Nanobody variants against enamine deaminase RidA

Target, RidA from Streptomyces: MERTAVNPVTWSVEMGFNQGEVVSGHTRTLYISGQTAMNADGKPQHDGDMPAQLALSVGNLEAVLGEAGMSLAHLVRLNVYTTDVDLVFQHYGVLAARLGAAGVAPTTTMLGVTRLAIPGQMVELEGTAVA

Starting nanobody, numbered sequentially along the chain: QVQLVESGGGVVQAGGSLRLSCAASGSFVMYLKMAWYRQAPGNVRRLVAAISITGNKINYEDSVRGRFTISRDNAENTVSLQMNSLKPEDTAIYYCNVYYWIIRSGEKADSWGQGTQVTVSS

Every structure and outcome here is a computational prediction, and none has been confirmed by experiment.

1. Binder CDR1 residues G26 and V29 graze target Q90, and V29 also brushes F89. What do G26F and V29H do? Result: The variant ranks worse, and the starting design remains the incumbent. No reliable pose emerges, so contacts cannot explain the loss.

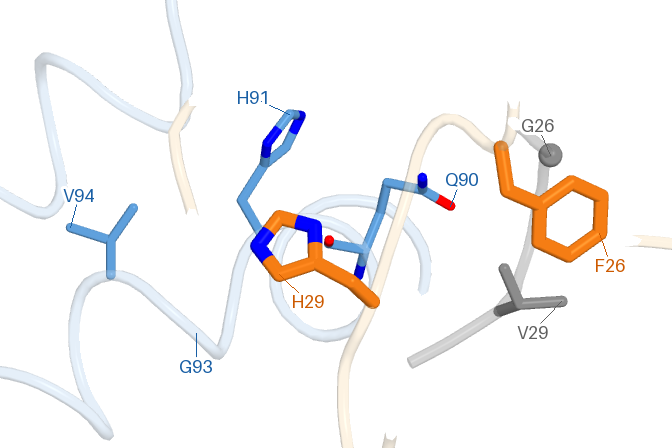
V29H and G26F, overlaid on the earlier pose near target Q90, H91, G93 and V94, with old side chains gray, new ones orange and target residues blue. Throughout, dashed lines are the polar contacts of just the one model drawn; the text goes by what most predictions agree on, which may be fewer bonds.

2. In CDR2, I53 rests on target M15, G93 and A96, while I103 in CDR3 meets target F89. How do I53L and I103P fare? Result: The modelled interaction gets far stronger, and this becomes the incumbent. L53 trades target G93 for Y92, and P103 keeps F89. Framework N74 gains target V94, and framework N77 hydrogen-bonds to the target's Q90 backbone. Leucine may fit the hydrophobic patch better, or proline may stiffen CDR3.

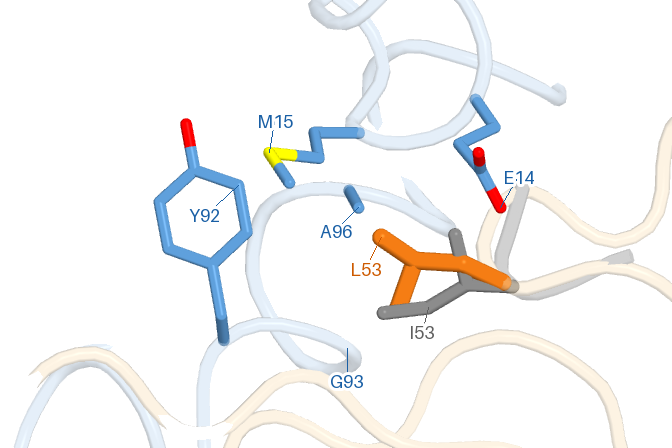
I53L beside target M15, Y92, G93 and A96.

3. Binder F28 lies against target D86, V29 shares a backbone hydrogen bond with target Q90, P103 meets target F89, and R104 forms a salt bridge with D86. What follows from F28L, V29Y, P103Q and R104Y? Result: This variant ranks worse. L28 and Q103 keep their partners, but the salt bridge disappears, as do the bonds from binder positions 26 and 29 to Q90. These polar losses may account for the drop.

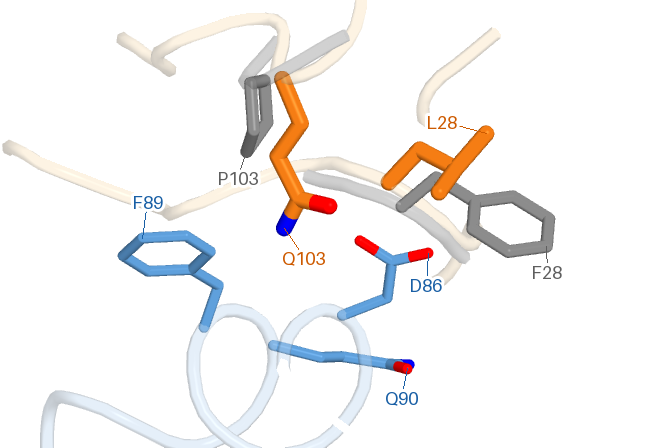
P103Q and F28L near target D86, F89 and Q90.

4. Binder W101 covers target M15 and F89, and P103 also touches F89. What about W101E with P103W? Result: The design ranks far worse and has no dependable pose. A carboxylate probably suits this hydrophobic surface poorly, though the bulk of W103 could also be responsible.

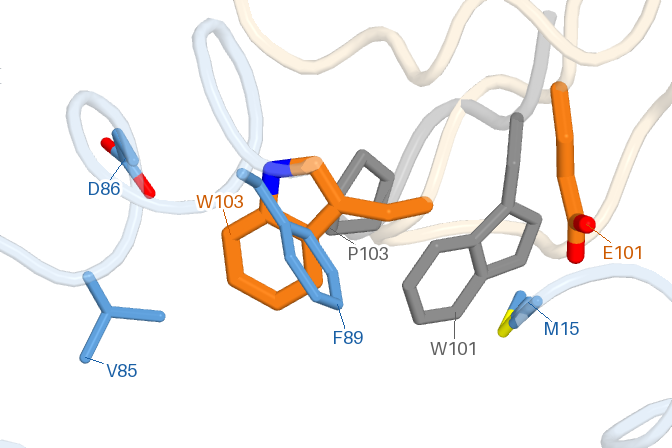
P103W and W101E near target M15, D86 and F89.

5. Binder G26 makes a backbone hydrogen bond to target Q90, which Y31 skims. Binder L32 contacts target E14, and L53 sits on target M15, Y92 and A96. How do G26K, Y31M, L32T and L53N compare? Result: The modelled interaction gets much weaker, with no trustworthy pose. Polar asparagine on a hydrophobic patch is one plausible cause.

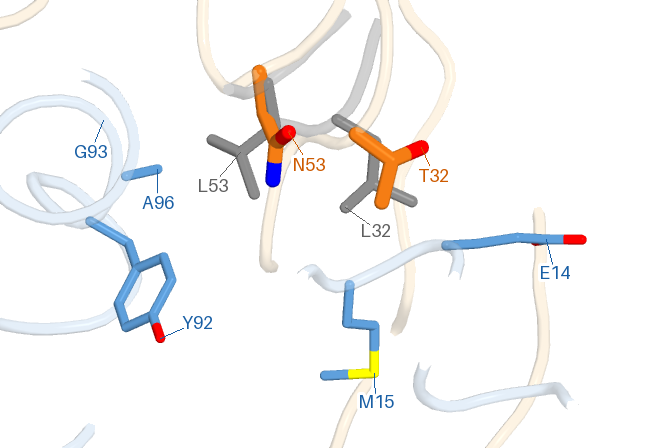
L53N and L32T near target E14, M15, Y92 and A96.

6. Binder S27 lightly touches target Q90, as Y99 does target E14. Do S27G and Y99D matter? Result: The ranking is about the same, so the incumbent stays. G27 still grazes Q90, binder G26 loses its bond there, and D99 brings like charge near E14. Both changed positions seem peripheral.

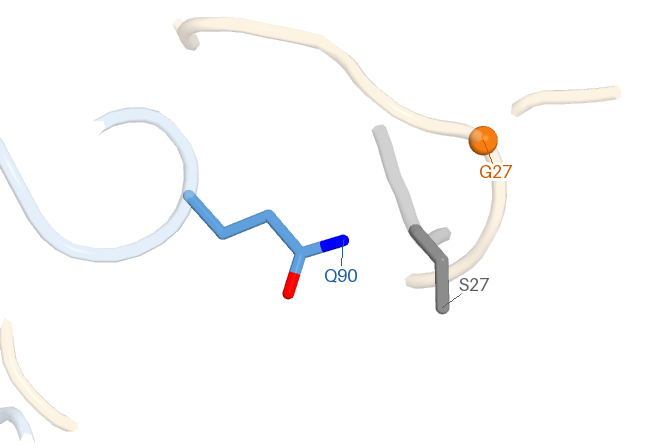
S27G beside target Q90.

7. Binder F28 leans on target D86, and N56 touches target G100 and hydrogen-bonds to its backbone. What happens with F28S and N56Q? Result: The variant ranks better and takes over as incumbent. S28 hydrogen-bonds to D86, plausibly because a hydroxyl suits a carboxylate better than a phenyl ring does. Q56 touches G100 without the bond. Binder T54 now meets target A96 and G100, and binder N74 gains a backbone hydrogen bond to target H91.

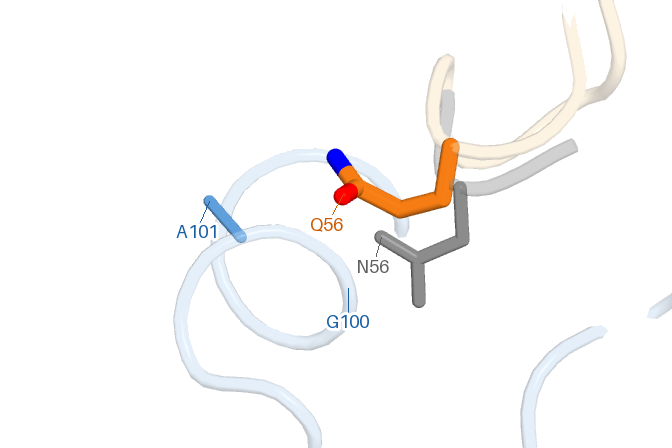
N56Q beside target G100 and A101.

8. Binder T54 rests on target A96 and G100, and Y99 grazes target E14. What comes of T54R and Y99E? Result: The modelled interaction is essentially unchanged, and neither change is kept. R54 adds hydrogen bonds to the backbone of target G16 and V104, but E99 nears the like-charged E14, which binder L32 no longer contacts. Gains and losses may cancel.

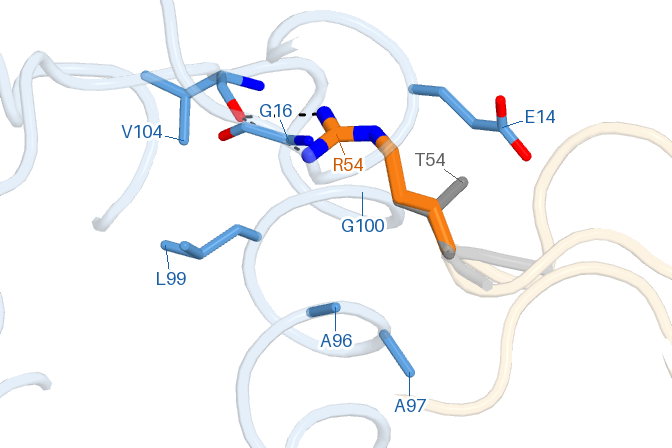
T54R among target G16, A96, G100 and V104.

9. Binder L32 contacts target E14, and T54 meets target A96 and G100. How do L32F and T54Q fare? Result: They rank far worse. Both new residues keep the same partners, and binder N74 loses its bond to target H91. The contacts do little to explain so large a drop.

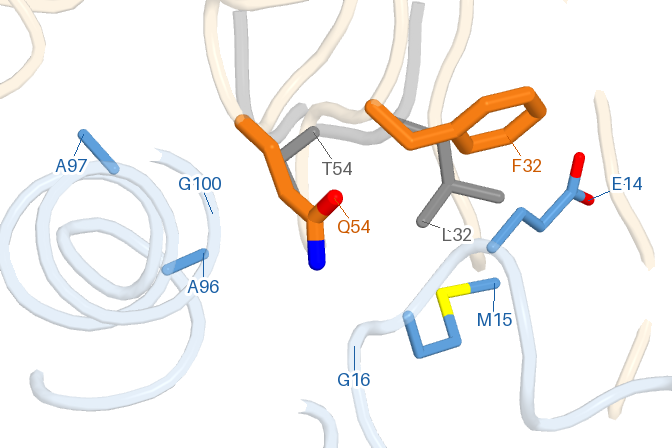
T54Q and L32F near target E14, A96 and G100.

10. Binder K33, S52 and A109 have no lasting target contact, while T54 lies on target A96 and G100. What is the effect of K33E, S52D, T54R and A109G? Result: The modelled interaction gets stronger, and all four enter the incumbent. R54 keeps those partners, touches target G16 and hydrogen-bonds to the G16 and V104 backbone. Arginine's long reach and hydrogen-bond donors seem suited to these loops, although the other changes, still out of contact, may help indirectly.

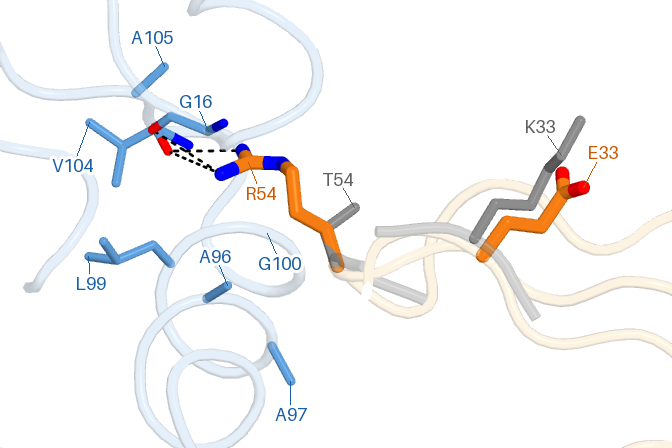
T54R with target G16, A96, G100 and V104.

11. Binder R54 bonds to the backbone of target G16 and V104, and Q56 touches target G100. What if R54T and Q56N restore the original residues? Result: The variant ranks worse. N56 recovers its bond to G100, but T54 only skims target A96, A97 and G100. The recovered bond apparently cannot replace what arginine supplies.

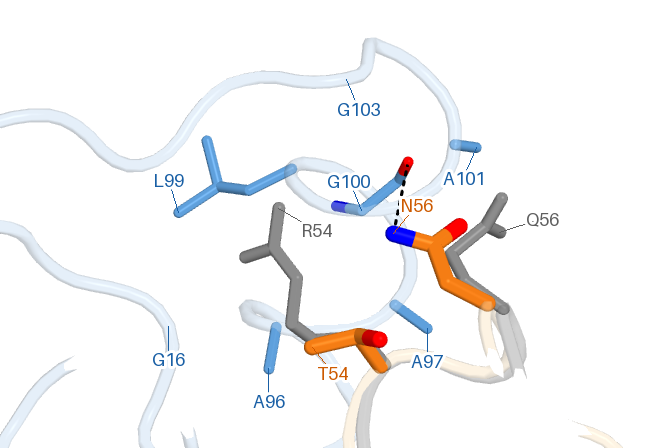
R54T and Q56N near target G16, A96, A97 and G100.

12. Binder L32 grazes target E14 and M15, and R54 bonds to target G16 and V104. Binder Y99 brushes E14, with which K108 forms a salt bridge. How do L32P, R54M, Y99W and K108S perform? Result: The modelled interaction becomes far weaker. P32 meets M15, W99 stays marginal, and M54 lies along target G16, A96, L99 and G100 without hydrogen bonds. The E14 bridge goes, as do binder L53's contact with target Y92 and W101's with target W11. These losses seem to outweigh a regained salt bridge from binder R104 to target D86.

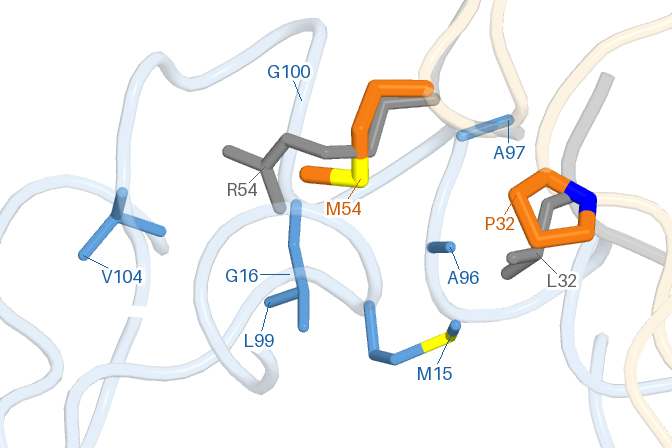
R54M and L32P near target M15, G16, A96, L99 and G100.

13. Binder V29 skims target F89 and Q90, while R54 bonds to target G16 and V104. What do V29F and R54F bring? Result: This pair ranks worse. F29 remains marginal, and F54 spreads over target E14, M15, G16, A96 and G100. Broader packing seems not to make up for the missing hydrogen bonds.

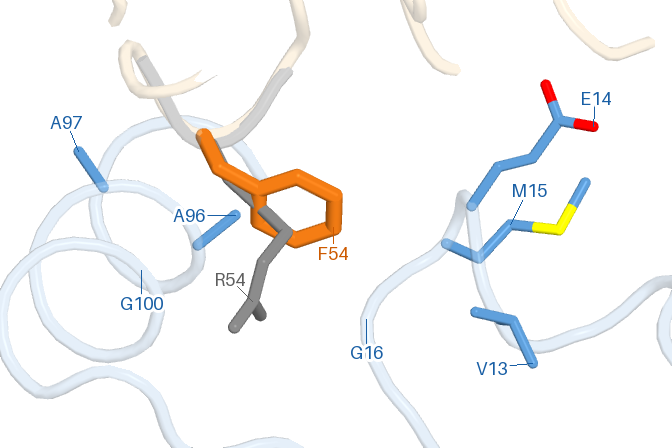
R54F near target E14, M15, G16, A96 and G100.

14. Binder R54 reaches target G16 and V104, and P103 rests on target F89. Where do R54T and P103I lead? Result: The design ranks far worse. T54 retains only target A96. I103 touches target D86 and F89, but binder W101 loses target W11 and F89. Since variant 11 also carries R54T and falls less, proline may help position W101.

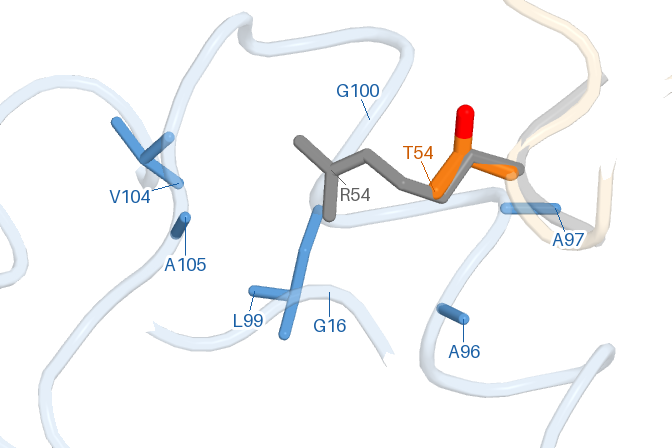
R54T near target G16, A96, G100 and V104.

15. Binder R54 bonds to target G16 and V104, Q56 meets target G100, Y99 grazes target E14, and P103 touches target F89. What about R54T, Q56T, Y99Q and P103M? Result: The modelled interaction is much weaker, and the pose is uncertain. Losing both arginine and proline, as in variant 14, may be the reason.

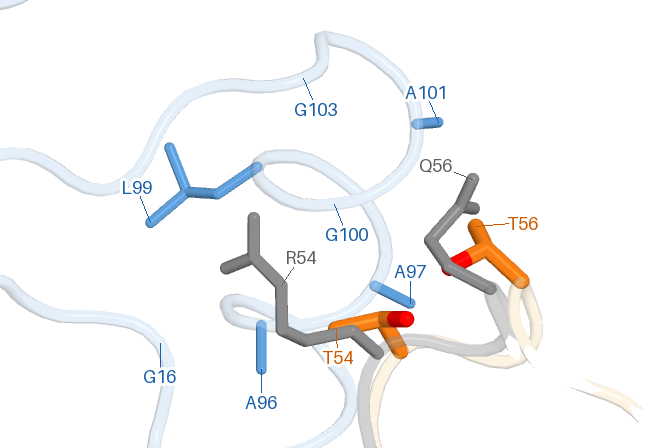
R54T and Q56T, overlaid on the earlier pose near target G16, A96 and G100.

16. Binder S28 bonds to target D86, L53 covers target M15, Y92 and A96, R54 bonds to target G16 and V104, and Q56 meets target G100. How do S28Y, L53I, R54T and Q56N compare? Result: The variant ranks far worse, without a reliable pose. The drop exceeds that for R54T and Q56N alone, which suggests that S28Y, L53I or both add a penalty.

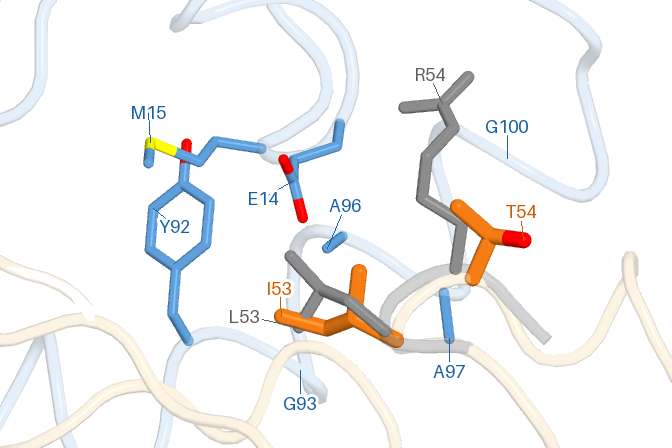
R54T and L53I, overlaid on the earlier pose near target M15, Y92, A96 and G100.

17. Binder V29 and Y31 brush target Q90, V29 and P103 touch target F89, and K108 pairs with target E14. What follows from V29N, Y31Q, P103F and K108Y? Result: The modelled interaction gets far weaker. N29 and Q31 stay peripheral, and F103 keeps F89. Y108 merely grazes target W11, and binder L53 slips from target Y92 to G93. The lost salt bridge and shifted packing probably contribute.

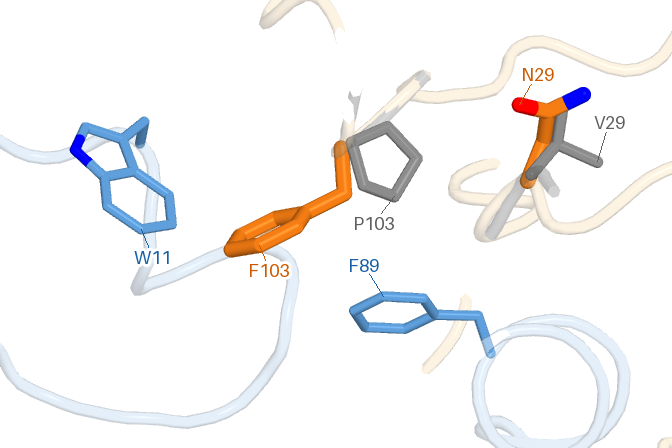
P103F and V29N near target W11 and F89.

Variant 10 is the best design overall and ranks far better than the start, with a confidently predicted interface. It carries F28S, K33E, S52D, I53L, T54R, N56Q, I103P and A109G.

Final sequence: QVQLVESGGGVVQAGGSLRLSCAASGSSVMYLEMAWYRQAPGNVRRLVAAIDLRGQKINYEDSVRGRFTISRDNAENTVSLQMNSLKPEDTAIYYCNVYYWIPRSGEKGDSWGQGTQVTVSS

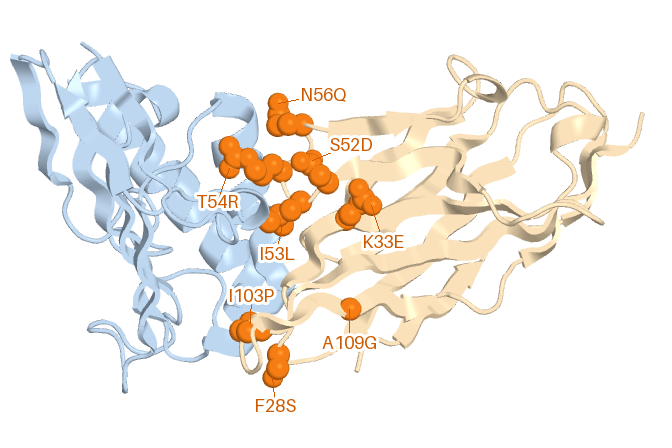
The final complex, with the target pale blue, the binder pale orange and side chains that differ from the start as orange spheres.

The predictions favor a hydrophobic center. Binder M30, L53, W101 and P103 together cover target W11, M15, F89, Y92 and A96, with leucine and proline apparently preferable to the original isoleucines. Around this center they favor polar partners: serine at binder position 28 for target D86, arginine at 54 for the backbone of target G16 and V104, and lysine at 108 for target E14. Binder Q56 touches target G100, while framework N74, A75 and N77 hydrogen-bond along the target helix at G93, H91 and Q90.

The predictions argue against polar or charged residues at binder positions 53 and 101, and against giving up R54, P103 or K108. Larger side chains at position 29 and acids at 99 bring no predicted gain. Because every variant combines changes, these single-position preferences remain inferences.